Biochemist: What stands out on this target, a DNA-binding protein from Pseudomonas, is its only cysteine, which sits in a greasy patch beside a phenylalanine. The binder is a nanobody, and these are the two starting chains.

Target: MMEAVTGTIKVYNRNTREGLIALDGDDELVCLDHLSSAYTRWREGQRVQFARIHRPKGVFAFRIRLI

Starting binder: QVQLVESGGGLVQAGGSLRLSCAVSGRTFSPTQMGWFRQAPGKEREFVATIITIINTTLYADSVKGRFTISRDTAKNMVFLQMNSLKIEDTALYYCAVRYQKLGTMLYSESGYDYWGQGTQVTVSS

Predicted starting complex, target first:
């Protein structure tokens, strides 16, 4: 149902716990916030695997893990 | 109907600063993305900076990082571009652009934005 996709952390602010992930292949951006992940040490350039979840305001990452 | 009005352009010497403003009207709610693009004579329009409003996140073109700062005034539905340490190659017509649909995937591309201003000219002299 939820297919795993891969991408790269584009930006992350650990104070707000908000950021963006660039999807591999088509430069699509997926949002990251505190509901996406409790982990607060994401950094630009980290490679991640994640699922996508649709929320009223847009597409957010879910179940994010380093790869 | 959505309208975007840029202002603040002008002539400035290299090393100087300018602050661009864009007033956005026509909706009672905020855009999901607000950005700045620029077009030099004879070139394609290129991405400069954007704000993702739902997560308060900014992105910049590599050529302007550290020199330009995008910001916004949510109450007045305005977006700004503070341009410092201007170079001759920054000379261009600067456009603001917005998207009202849910967050798009094409933040670096013109196709990611729904509405555009007419542009404000920035000219940097040596």

Structural biologist: The cysteine is the target's C31, and the phenylalanine is F60. L20 and L29 add to the greasy surface, while D26, D27 and E28 form an acidic edge. In the starting model, CDR2 of the binder covers the patch with I54, I55, T57 and L59, and CDR3 reaches L29 and E28 with L107 and T105. All of this is modelled, and each effect on binding is computed from how a structure prediction model rates the interface, not measured.

Biochemist: The first trial is a swap in CDR3, Q to G at position 101. The glutamine has no steady contact with the target. What happens?

Structural biologist: The variant ranks higher, so G101 is carried forward. The glycine touches nothing on the target either, but its neighbors do more: the binder's I52 now packs against L20, I54 reaches C31, and the backbone of L103 hydrogen-bonds with that of L29. Perhaps the smaller residue lets the loop settle differently.

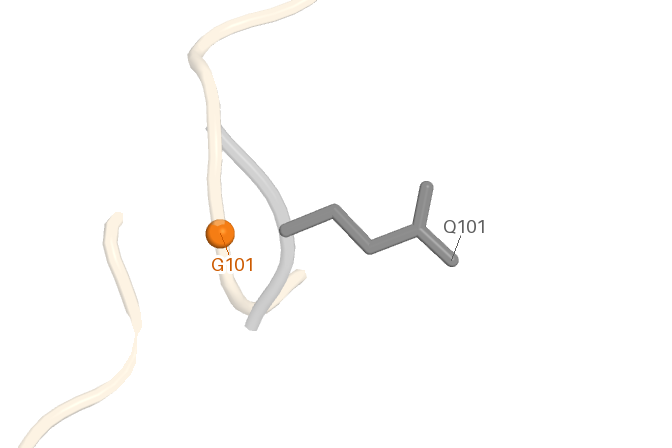
Q to G at position 101, with the old side chain in gray and the new one in orange; no target residue (blue) is close enough to be drawn. In every panel, a dashed line is a polar contact in that particular model; some don't hold up in repeat predictions, and the text doesn't count them.

Biochemist: Next, I to M at position 55 in CDR2. In the parent sequence, that isoleucine lies against the target's E18, G19, L20, C31 and F60.

Structural biologist: This swap is predicted to diminish binding, and the parent sequence stays. The model gives no reliable placement for the variant, so its new contacts can't be read. Methionine is also greasy but longer, and may fit this crowded spot less well.

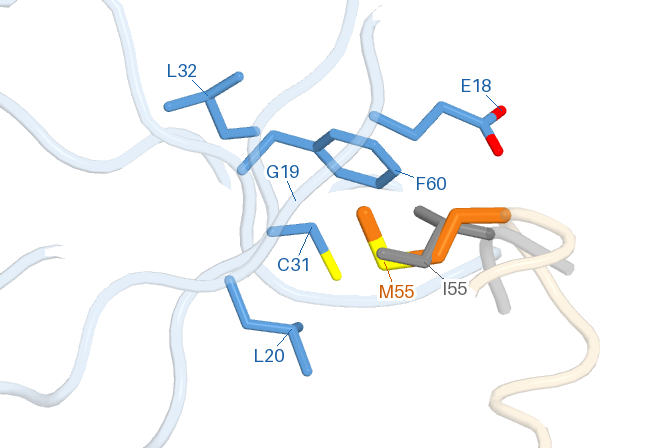
I to M at position 55, near the target's E18, L20, C31 and F60.

Biochemist: Then three CDR2 swaps together: I to M at position 52, I to K at position 55 and T to N at position 57. I52 packs on L20, and T57 only grazes E18.

Structural biologist: The trio is computed to be unfavorable, and the parent sequence is kept. Again there is no dependable pose. The lysine would put a charge among greasy target residues, a plausible cost, but the trial can't separate the three.

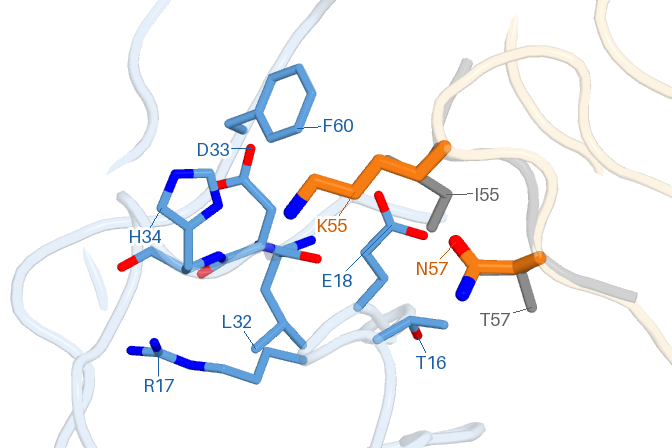
I to K at position 55 and T to N at position 57, laid onto the earlier design's pose near the target's E18, L32 and F60.

Biochemist: So what does I to K at position 55 do alone? Could the target's E18 welcome the lysine?

Structural biologist: It ranks far lower, so I55 remains. With nothing else changed, the loss belongs to this swap. Any attraction to E18 apparently doesn't repay placing a charge where isoleucine met L20, C31 and F60, though the variant's pose is too uncertain to show how.

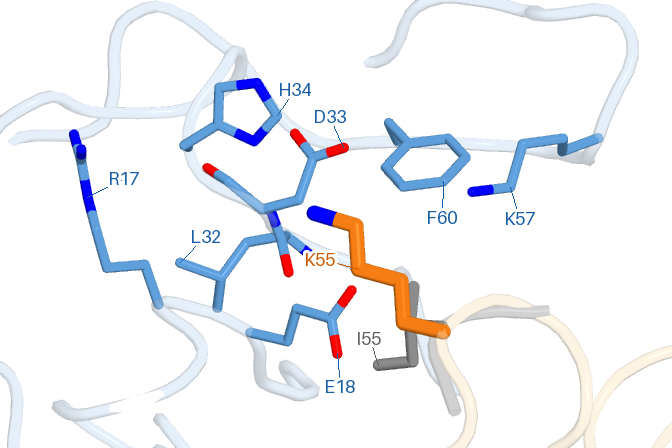
I to K at position 55, laid onto the earlier design's pose near the target's E18, K57 and F60.

Biochemist: Another CDR2 trio: I to H at position 54, I to T at position 55 and N to R at position 56. I54 packs on C31, K57 and F60, and its backbone hydrogen-bonds to K57. N56 has no steady contact.

Structural biologist: Binding is predicted to diminish by a large margin, and none of the three is kept. Two greasy side chains give way to more polar ones over a greasy patch, which may explain much of it. Without a trustworthy pose, the shares can't be divided.

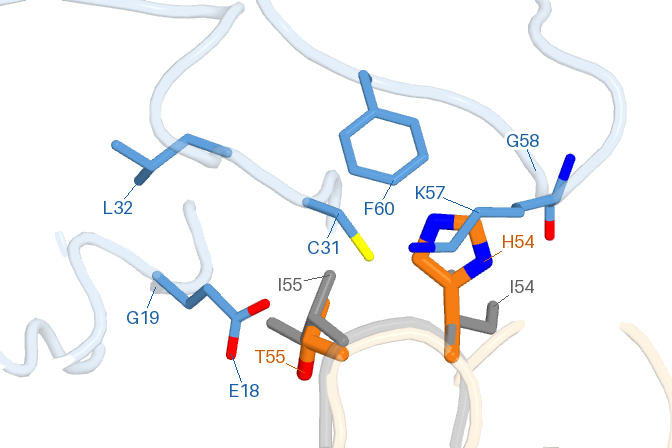
I to H at position 54 and I to T at position 55, laid onto the earlier design's pose near the target's C31, K57 and F60.

Biochemist: Now I to V at position 55, combined with G to P at position 104 and T to V at position 105 in CDR3. G104 skims D27 and L29. T105 packs on both, and its backbone pairs with that of D27.

Structural biologist: The combination ranks lower, and the parent sequence stands. The model can't place these residues with confidence, so the contacts don't say which swap is at fault. The valine at position 55 shouldn't be blamed on this evidence.

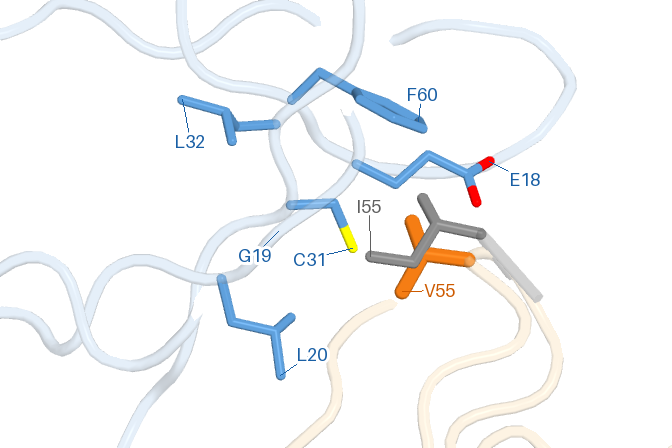
I to V at position 55, near the target's E18, L20, C31 and F60.

Biochemist: What about three mild CDR3 swaps: L to V at position 103, G to S at position 104 and L to I at position 107? L103 holds L29 through its backbone, and L107 packs on L29 with its side chain.

Structural biologist: Together they are computed to be unfavorable, so the parent sequence is unchanged. The replacements are close in character to the originals, and with no reliable pose, the contacts offer no explanation.

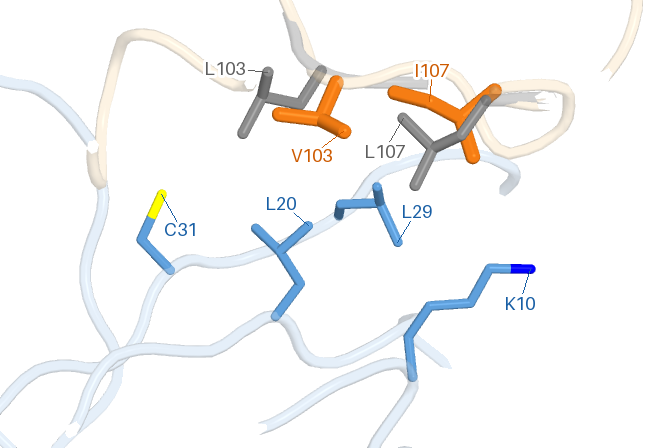
L to V at position 103 and L to I at position 107, laid onto the earlier design's pose near the target's L20, L29 and C31.

Biochemist: Take position 104 by itself, then, with G to A.

Structural biologist: It ranks about level with the parent sequence, so it isn't carried forward. The alanine makes no steady contact, yet the whole pose shifts. The binder's T57 gains L20, K102 gains G58, and the backbone of L103 now pairs with that of K57. In exchange, I54 loses C31 and its bond to K57, and I55 loses G19. Those gains and losses may roughly cancel.

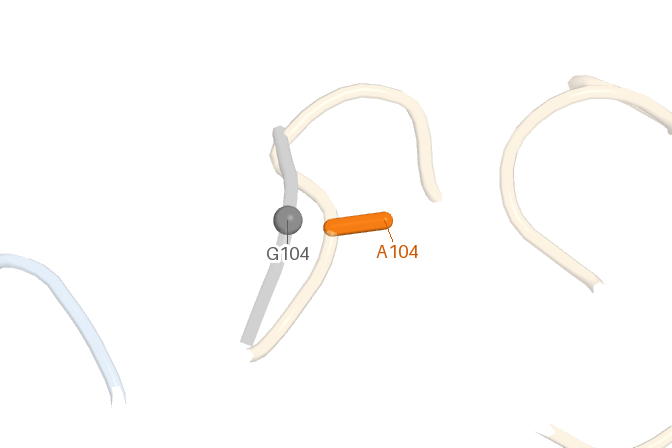
G to A at position 104, with the old binder laid onto the new pose; no target residue is close enough to be drawn.

Biochemist: And I to L at position 54, over C31, K57 and F60?

Structural biologist: Little changes here: the swap is predicted to be neutral, and I54 stays. Leucine still packs on C31 and K57 and keeps the backbone bond to K57, but it trades F60 for G58. The two side chains match in size and greasiness, which fits the result.

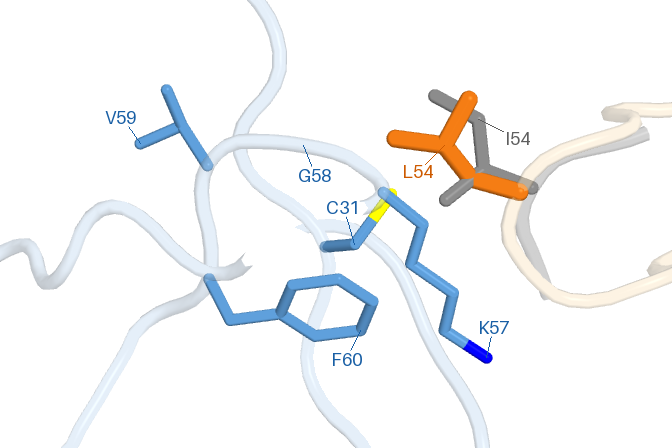
I to L at position 54, near the target's C31, K57, G58 and F60.

Biochemist: Here is a pair across two loops: T to I at position 57 and G to T at position 104. Both residues barely meet the target beforehand.

Structural biologist: This pair is predicted to boost binding strongly, and both swaps join the parent sequence. I57 now packs on V11 and E18, T104 packs on D27, and the backbone of N56 bonds to E18. A larger, greasier residue suits V11, but the trial doesn't show how the gain divides between the two.

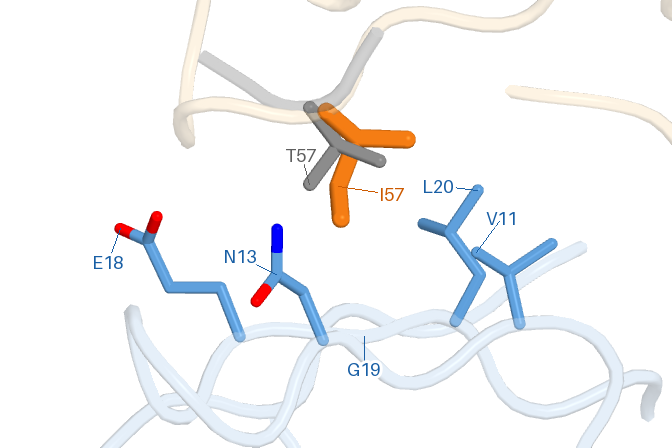
T to I at position 57, near the target's V11, E18 and L20.

Biochemist: Next come F to D at position 29 in CDR1, I to P at position 54 and I to V at position 55. F29 has no steady contact with the target.

Structural biologist: The trio ranks higher, and all three are carried forward. D29 touches nothing steadily either. P54 keeps C31, K57 and F60, and its backbone bonds to K57. V55 holds E18, C31 and F60 but gives up G19 and L20, as a smaller side chain might. I57 picks up G19, while N56 loses its bond to E18. Which swap brings the gain remains open.

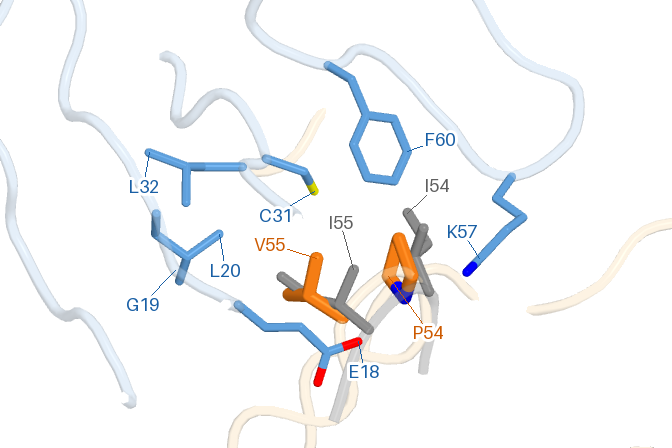
I to P at position 54 and I to V at position 55, near the target's E18, C31, K57 and F60.

Biochemist: How does L to A at position 107 fare, where the leucine packs on L29?

Structural biologist: It is computed to be strongly unfavorable, so L107 stays. Alanine is probably too small to reach L29, and that contact vanishes. V55 and I57 both gain L20, and T104 exchanges its packing on D27 for a side-chain hydrogen bond to that residue's backbone, but these don't make up for the loss.

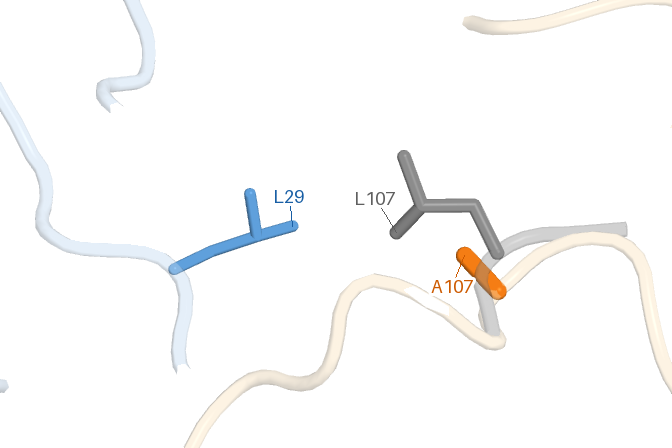
L to A at position 107, near the target's L29.

Biochemist: Back to CDR2, with V to L at position 55.

Structural biologist: Leucine ranks far lower, and V55 is retained. Oddly, L55 still packs on E18, C31 and F60. Around it, P54 loses its backbone bond to K57 and I57 swaps E18 for L20, while L59 gains V11. The extra bulk may disturb the neighbors, but the contacts explain only part of so large a drop.

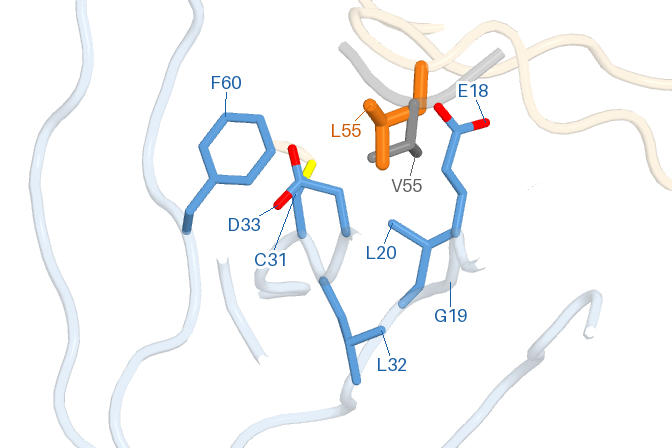
V to L at position 55, near the target's E18, L20, C31 and F60.

Biochemist: Then two charged swaps in CDR2: I to D at position 52 and I to R at position 57. I52 packs on L20, and I57 on V11, E18 and G19.

Structural biologist: They are predicted to diminish binding greatly, and the parent sequence holds. Both put charge where greasy side chains met L20 and V11, a likely penalty, although neither is tested alone and the pose is unreliable.

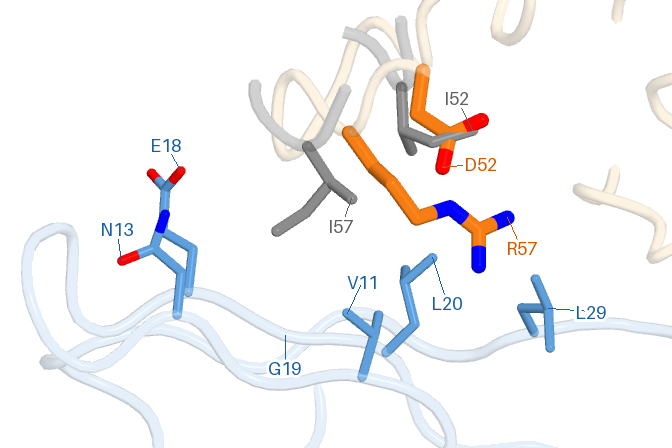
I to D at position 52 and I to R at position 57, near the target's V11, E18 and L20.

Biochemist: What follows from P to N at position 54, L to F at position 103 and T to P at position 104?

Structural biologist: A steep fall in rank, so none is adopted. N54 keeps its backbone bond to K57 and adds one from its side chain, but no longer packs on C31, K57 or F60. F103 leaves L29 for E28. P104 takes over pairing and packing at L29, while T105 loses its backbone pairing with D27. The polar asparagine may suit the greasy patch poorly, but the three effects are entangled.

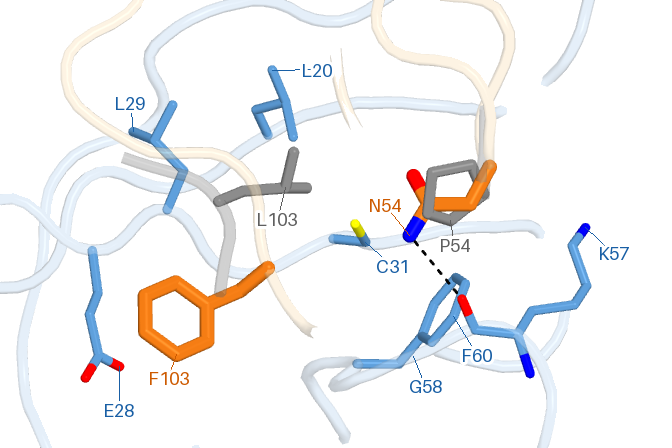
P to N at position 54 and L to F at position 103, near the target's E28, L29, C31, K57 and F60.

Biochemist: And N to I at position 56, L to A at position 103 and T to I at position 105?

Structural biologist: That set also ranks far lower, and the parent sequence remains. The contacts don't explain it. A103 and I105 keep their holds on L29 and D27, I105 adds A22, the backbone of I56 bonds to E18, and K102 forms a salt bridge with E28. The visible losses are P54's bond to K57 and T104's packing on D27.

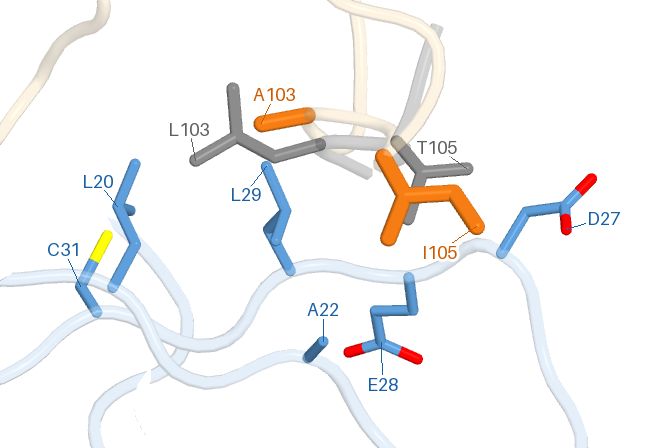
L to A at position 103 and T to I at position 105, near the target's A22, D27, E28 and L29.

Biochemist: Where does that leave the overall best?

Structural biologist: It is the parent sequence as it now stands, with D29, P54, V55, I57, G101 and T104. It ranks far higher than the starting binder, though the model is only moderately confident in the interface.

Final binder: QVQLVESGGGLVQAGGSLRLSCAVSGRTDSPTQMGWFRQAPGKEREFVATIITPVNITLYADSVKGRFTISRDTAKNMVFLQMNSLKIEDTALYYCAVRYGKLTTMLYSESGYDYWGQGTQVTVSS

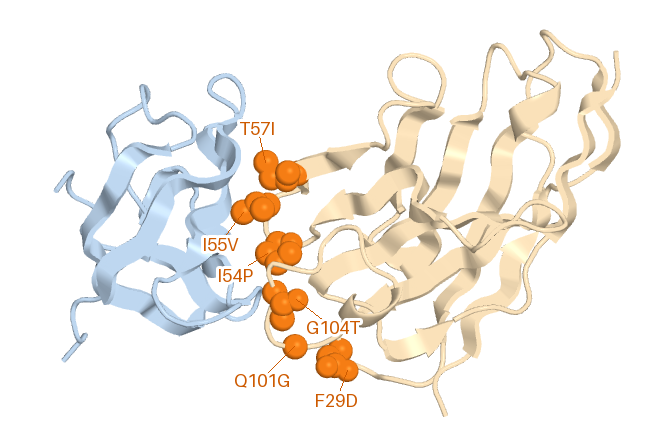
The whole final complex, with the target in pale blue, the binder in pale orange and the side chains that differ from the start as orange spheres.

Biochemist: So what does this target want from a binder?

Structural biologist: The predictions favor a compact, greasy CDR2 over L20, C31 and F60. Position 55 is the most sensitive spot there: isoleucine and valine both serve in parent sequences, while methionine, leucine and especially lysine lose ground as single swaps. Position 54 accepts isoleucine, leucine or proline, all of which pack on C31 and K57; histidine and asparagine appear only in losing groups. Greasy residues also look best at position 52, against L20, and position 57, against V11, though neither is tested alone.

Biochemist: And CDR3?

Structural biologist: L107 should stay large enough to cover L29, since alanine alone costs a lot. L103 and T105 pair through their backbones with L29 and D27, and every group that alters either one ranks lower, without proving which swap is to blame. At position 104, threonine packs on D27 and arrives with a large gain, but shares the credit with I57. K102 forms salt bridges with D26 and D27, so a positive charge makes sense there, though no trial tests it. The main thing to avoid is charge buried in the greasy patch, most clearly at position 55.